Target, the sporulation protein YabP from Bacillota: MLHGRGVGYMPEQQIKKHDLSIMGREKLTATGIKRVDFFSDELITAQTDLGQLNIKGEGLHIDSLNSDTGDMLVKGRIGAVSYTESSPALSFFGRLFK

Starting minibinder, 73 residues: SERRARLFRAARDQLREEGLEEFIPDARAALEESGGDIVEMAVRFKHKQRRLSPGRRERLANMLFRRLQEAEQ

This is the structural model for those sequences.
């Protein structure tokens, strides 16, 4: 990441392509996380270029999050992983878990 | 460090915006205890809010965490 460019600090995108791996339903690694919108013991939601990532489970915690690369490690008991499409009308009304 | 100073100022400013200045010392303590890890800072801050309802604590911790992520960018 270059710092101190002097023009508004709108750096070029450095976030990796989004990928996700789940190991033993106890550990989830992800790349390309643009931001985490919500975290709790049961739900983590995050934005990626491929849509909103939803991680449901129990005892969830973010073990690490690298803001520069978008690498994230989640631990806990993973119950479900899903993506909400970026269609504004459908993503808000028909695709969210309850 | 400069990064930790930025993180503290972000947390302080967010709490001021919410009218929660009395909790600024908790945010400072959480920052120190977390070593600058913003996830751990948000979690420790949440657990220090023993007088707030569970839902309120969760909302504040998430609000703080979102602001800390912004300060890292």
């Amino acid at each position: 990441m270059l710092h101190g460019r002097g023009v508004g600090y709108m750096p070029e995108q450095q976030i990796k392509k989004h990928d996700l791996s789940i190991m033993g339903r106890e550990k989830l690694t992800a790349t390309g996380i643009k931001r985490v919108d919500f975290f709790s013991d049961e739900l983590i939601t995050a934005q990626t270029d491929l849509g909103q990532l939803n991680i449901k489970g129990e005892g969830l915690h973010i073990d690490s999050l690298n803001s520069d690369t978008g690498d994230m490690l989640v631990k806990g008991r993973i119950g479900a992983v899903s993506y909400t499409e970026s269609s504004p009308a459908l993503s808000f009304f028909g695709r969210l878990f309850k | 460090s400069e990064r930790r100073a930025r993180l503290f100022r972000a947390a302080r400013d967010q709490l001021r915006e919410e009218g929660l200045e009395e909790f600024i010392p908790d945010a400072r303590a959480a920052l120190e205890e977390s070593g600058g890890d913003i996830v751990e800072m948000a979690v420790r801050f949440k657990h220090k809010q023993r007088r707030l309802s569970p839902g309120r604590r969760e909302r504040l911790a998430n609000m703080l965490f979102r602001r800390l992520q912004e300060a890292e960018q």

The site lay mainly along the target strand from K34 to F39, together with strand residues I62 and L65 and loop residues S40 and S67. All structures here were modeled, and every effect on binding is a prediction, not a measurement.

From helix 3 of the starting binder, V39 met target I62, while A42 and V43 rested against target F39. From helix 4, E58 lay against target F38 and S40, and F65 against target V36, F39 and I62. Binder N62, R66 and Q69 ran along the same helix, hydrogen bonding to the backbone of target F39, D37 and V36, respectively.

Trial 1 introduced R66N, and predicted affinity fell. The binder's arginine had lain against target D37 and bonded to its backbone, whereas the variant could not be placed reliably on the target. Asparagine also forms hydrogen bonds, but it was probably too short to make this one. The starting design was retained.

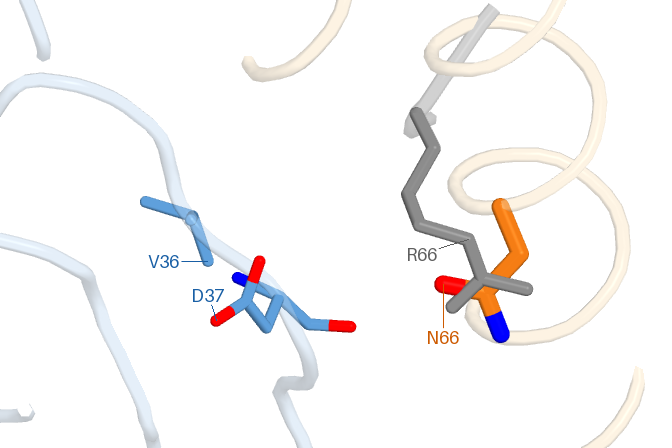
R66N near target V36 and D37, with the old side chain in gray, the new one in orange and target residues in blue. Each close-up shows one of several predicted models, with close polar atoms joined by dashes; the description keeps to bonds found in a majority of the models.

Trial 2 tested R28E/E58L, which raised predicted affinity. Binder position 28, on helix 2, had no lasting target contact before or after. On helix 4, L58 met target F38 and S40, as the glutamate had. A nonpolar leucine plausibly suited the neighboring aromatic ring better than a charged group that prefers water, although neither mutation was tested alone. Both were carried forward.

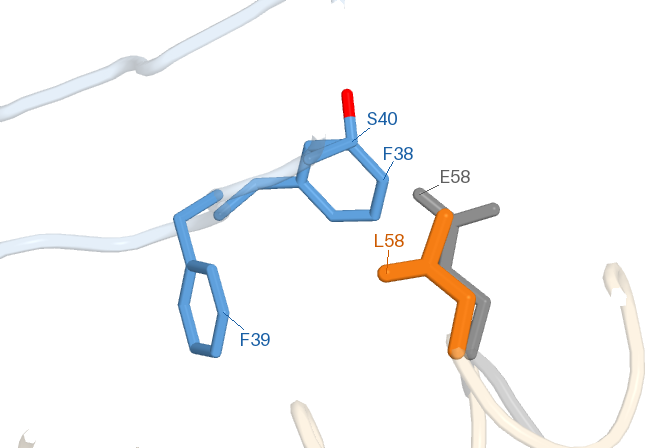
E58L beside target F38, F39 and S40.

With A42I/K46N in trial 3, predicted affinity dropped far below that of the best design so far. On binder helix 3, A42 had sat against target F39, and K46 had only grazed target D41. The variant gave no dependable model of the complex. Isoleucine may have crowded the ring where a methyl group had fitted, but losing the lysine could also have been responsible. The pair was discarded.

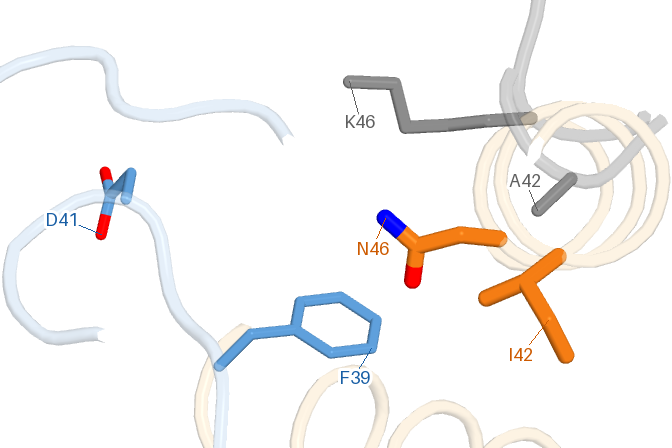
A42I/K46N with target F39 and D41.

Trial 4 made the single mutation K46I, and predicted affinity fell steeply. The binder's placement became uncertain, a larger effect than the lysine's faint contact with target D41 could readily explain. Both replacements tried here removed a positive charge near that aspartate, so electrostatic attraction may have mattered. K46 stayed.

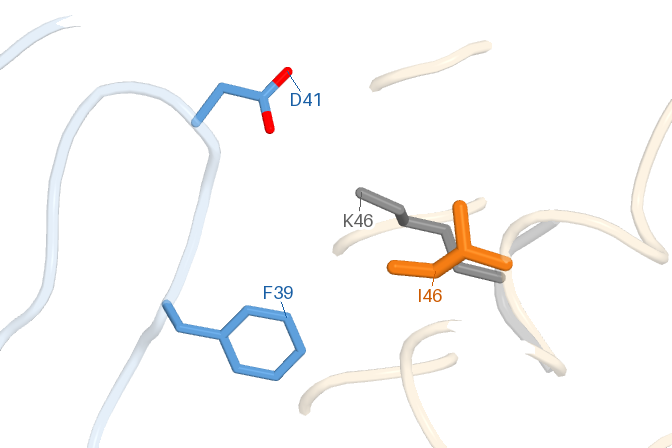
K46I laid onto the earlier design's pose, near target F39 and D41.

In trial 5, F65Y/E72L brought a large fall in predicted affinity. On binder helix 4, F65 had nestled against target V36 and F39, and E72 had hydrogen bonded to target S67. No clear binding arrangement emerged for the variant, which was dropped. Tyrosine may have pushed a hydroxyl into a nonpolar patch, while a leucine side chain could not bond to the serine. Either change might have accounted for the loss.

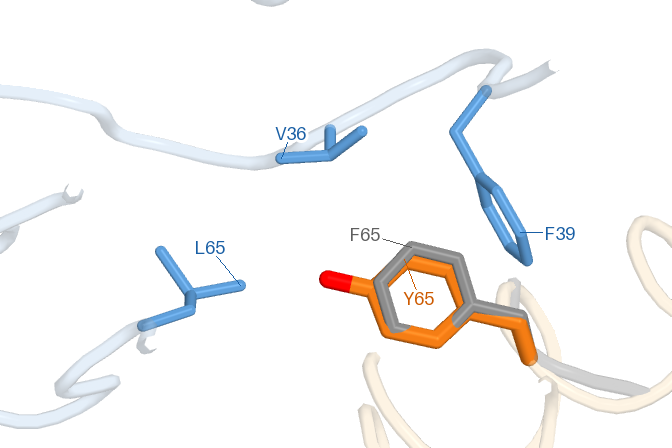
F65Y overlaid on the earlier design's pose, with target V36, F39 and L65.

Trial 6 tried P25E, and predicted affinity rose. Neither residue at this position in binder helix 2 made persistent contact with the target, so the interface offered no explanation. Proline lacks the backbone NH used in helical hydrogen bonds, and replacing it may have steadied the binder's own fold. P25E joined R28E/E58L in the best design so far.

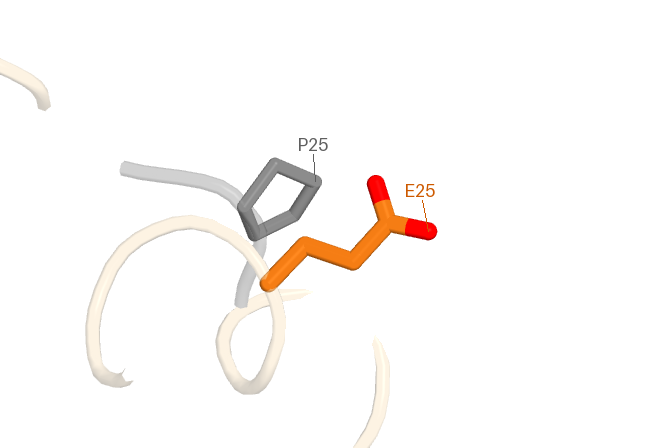
P25E on the binder, with no target residue close enough to be drawn.

The mutations of trial 7, A61K/E72D, lifted predicted affinity. On binder helix 4, A61 had made no consistent target contact, but K61 reached target F39, lying against it and hydrogen bonding to its backbone. Lysine can do both because it carries an amino group at the end of a long hydrocarbon chain. Binder E72 had only brushed target S67 in the preceding design, whereas the shorter D72 formed a hydrogen bond to it. Binder Q69 also gained a contact with target R35. The benefit could not be divided between the two mutations, and both were kept.

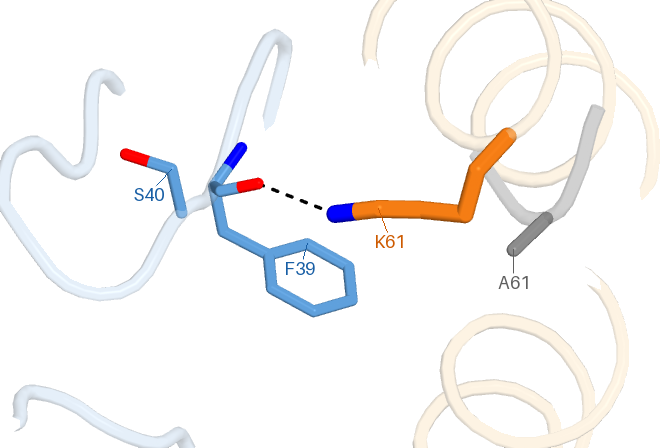
A61K beside target F39 and S40.

Trial 8 combined R59L/M63I, and predicted affinity fell sharply. Neither original residue on binder helix 4 had engaged the target steadily, yet the variant could not be positioned with any certainty. The contacts did not explain this. An effect on the fold was possible, since the pair removed a charge and put a beta-branched side chain into the helix. Neither mutation was adopted.

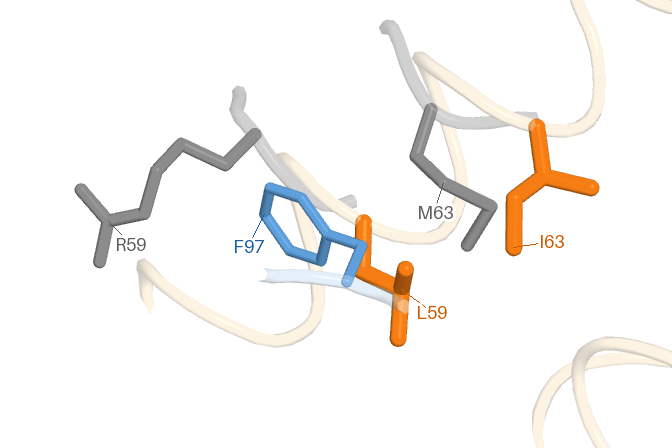
R59L/M63I placed on the earlier design's pose, with target F97.

M41F, in trial 9, lowered predicted affinity. This position in binder helix 3 made no stable target contact with either side chain, but binder Q69 lost its contact with target R35. Exchanging flexible methionine for a rigid ring may have shifted the helices against one another and so altered the interface indirectly. The methionine was retained.

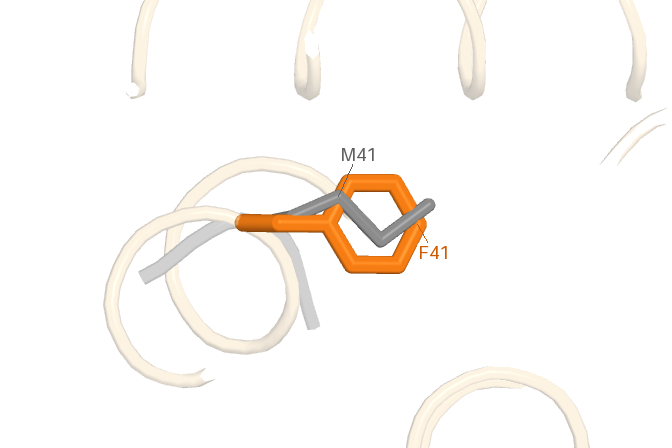
M41F on the binder, with no target residue near enough to show.

Trial 10 applied K61A/R66A, and predicted affinity fell a long way. Back as alanine, binder position 61 lost its backbone hydrogen bond to target F39 and scarcely reached that residue. Binder A66 kept neither the arginine's packing against target D37 nor its hydrogen bond. Elsewhere, binder N62 gained packing against target F39, but binder V39 and Q69 lost contact with target F39 and R35, respectively. Removing both long side chains probably loosened the hold on the strand, though their separate shares were unknown. K61 and R66 remained.

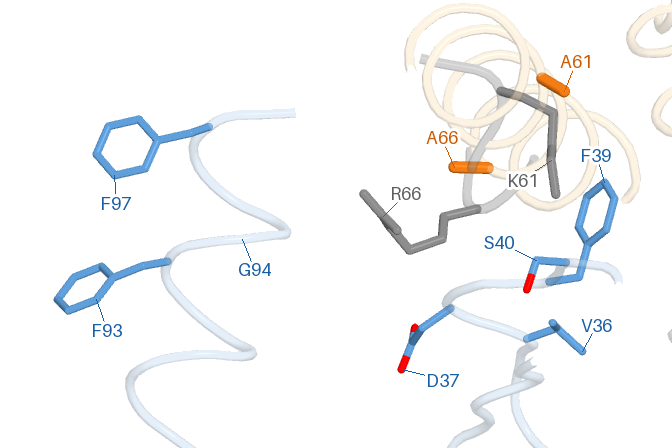
K61A/R66A with target residues including V36, D37, F39 and S40.

For Q69D/D72S in trial 11, the result was a steep fall in predicted affinity. Binder Q69 had rested against target R35 and V36 and bonded to the V36 backbone, while binder D72 had bonded to target S67. The variant had no trustworthy bound model and was set aside. Aspartate is shorter than glutamine and lacks its amide donor, so it may have been unable to keep the backbone bond. Serine may likewise have been a weaker partner for target S67 than a carboxylate.

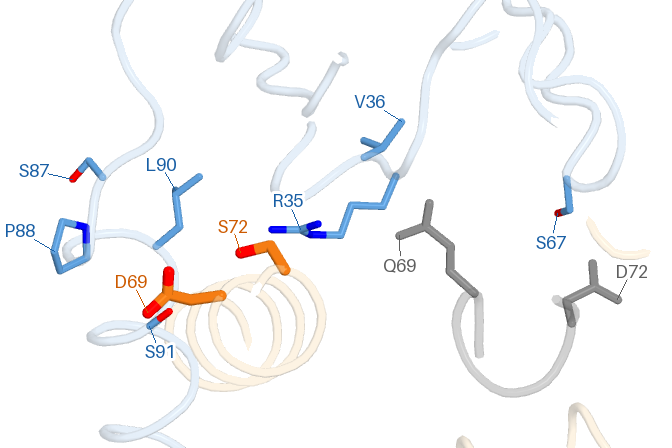
Q69D/D72S laid onto the earlier design's pose, with target residues including R35, V36 and S67.

Trial 12 paired V39M/L60F, and predicted affinity dropped heavily. On binder helix 3, V39 had fitted against the hydrophobic cluster of target F39, I62 and L65, while L60 on helix 4 had no regular target contact. How the variant would sit was unresolved. Methionine may have been too long for a space that suited valine, or the new phenylalanine may have disturbed the binder's fold. Both were rejected.

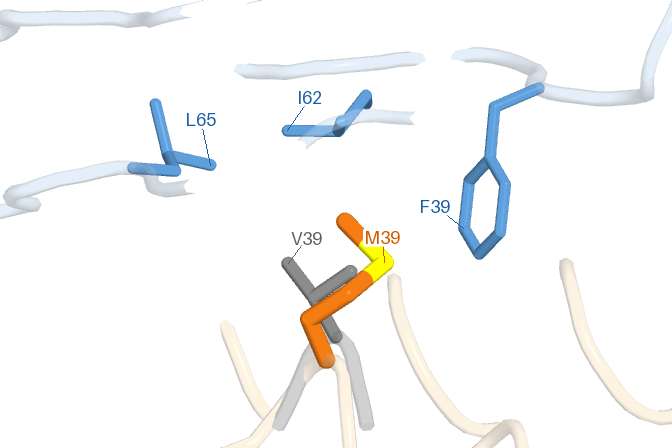
V39M facing target F39, I62 and L65.

In trial 13, M63Y/Q69I sent predicted affinity far below that of the best design so far. Binder M63 had not been a steady part of the interface, whereas Q69 had engaged target R35 and V36. No reliable complex was obtained. An isoleucine side chain cannot hydrogen bond to the target backbone, which offered a likely reason, but a cost from the tyrosine could not be excluded. The pair was not kept.

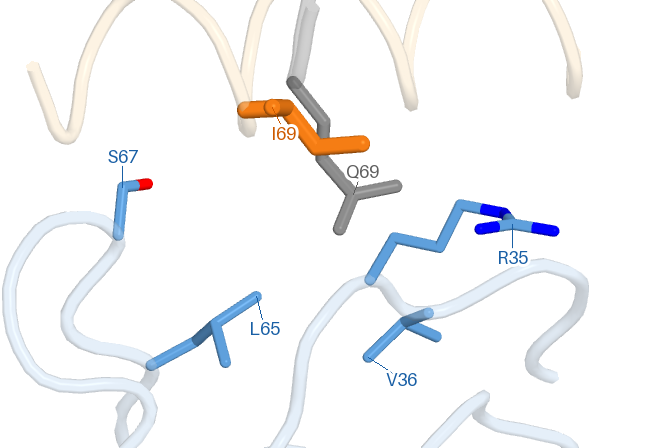
Q69I overlaid on the earlier design's pose, near target R35, V36, L65 and S67.

Trial 14 tested R66W/Q69I, and the fall in predicted affinity was again large. The original binder residues had bonded to the backbone of target D37 and V36, and without them the binding mode was uncertain. Hydrophobic bulk apparently could not stand in for flexible polar side chains along this strand, although the trial isolated neither mutation. R66 and Q69 were retained.

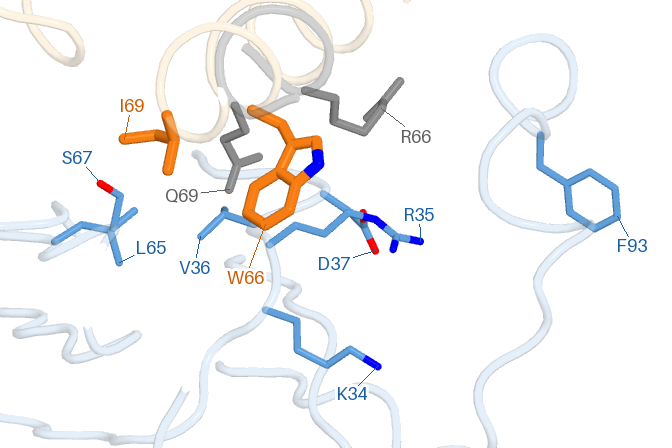
R66W/Q69I with target residues including K34, R35, V36 and D37.

With E18Y/D72H in trial 15, predicted affinity fell greatly. E18 on binder helix 1 had made no sustained target contact, while binder D72 had hydrogen bonded to target S67. The variant found no convincing position on the target and was discarded. A bulkier, mostly neutral histidine may have matched the serine poorly, but an indirect effect of E18Y was also possible.

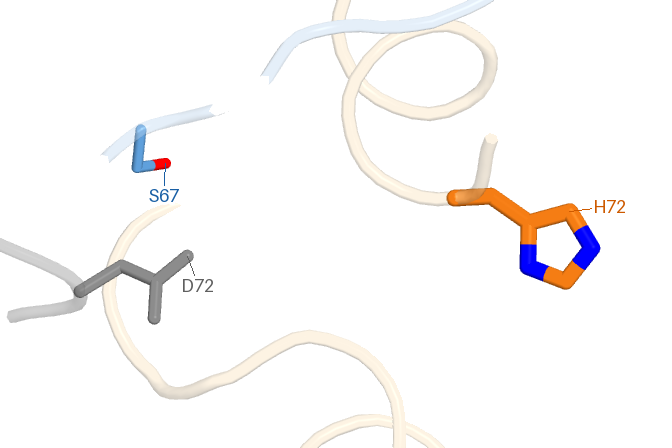
D72H placed on the earlier design's pose, beside target S67.

Trial 16 made L58F alone, and predicted affinity dropped sharply. The binder's new ring still met target F38 and S40, as leucine had, but binder V39 lost its contact with target F39. The larger side chain may have nudged the binder out of its close fit. Taken with the earlier glutamate, this suggested that position 58 suited a nonpolar residue of moderate size. L58 stayed.

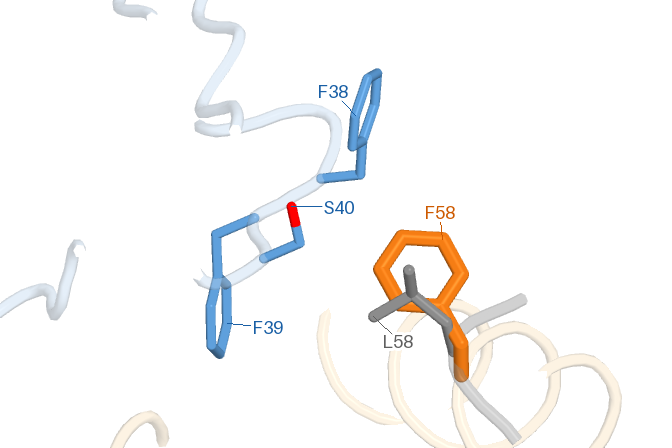
L58F beside target F38, F39 and S40.

The best design overall came from trial 7 and carried P25E/R28E/E58L/A61K/E72D, with predicted affinity far above that of the start and a confidently modeled interface. Its sequence was: SERRARLFRAARDQLREEGLEEFIEDAEAALEESGGDIVEMAVRFKHKQRRLSPGRRLRLKNMLFRRLQEADQ

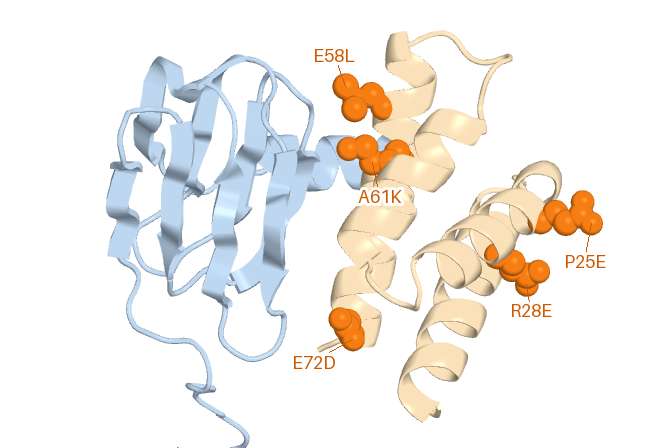
The whole final complex, with the target in pale blue, the binder in pale orange and the side chains that differ from the start as orange spheres.

Against this site on YabP, the predictions favored a helix whose polar side chains reached the backbone of the target strand. Binder K61 and N62 bonded to target F39, R66 to target D37, and Q69 to target V36. Just beyond the helix, binder Q73 bonded to the backbone of target K34, and near the helix end D72 supplied a short acidic partner for target S67. Alongside these bonds, the models favored closely fitted nonpolar groups: compact V39 against target F39, I62 and L65, small A42 against target F39, aromatic F65 against target V36 and F39, and medium-sized L58 against target F38 and S40.

The predictions argued against an aromatic ring at binder position 58, shortening R66 or replacing K46. On the less direct evidence of paired mutations, they also disfavored enlarging binder V39, A42 or F65, or replacing K61, Q69 or D72. Away from the interface, they preferred glutamate to proline at binder position 25 and methionine to phenylalanine at 41, so even positions without steady target contacts mattered for predicted affinity.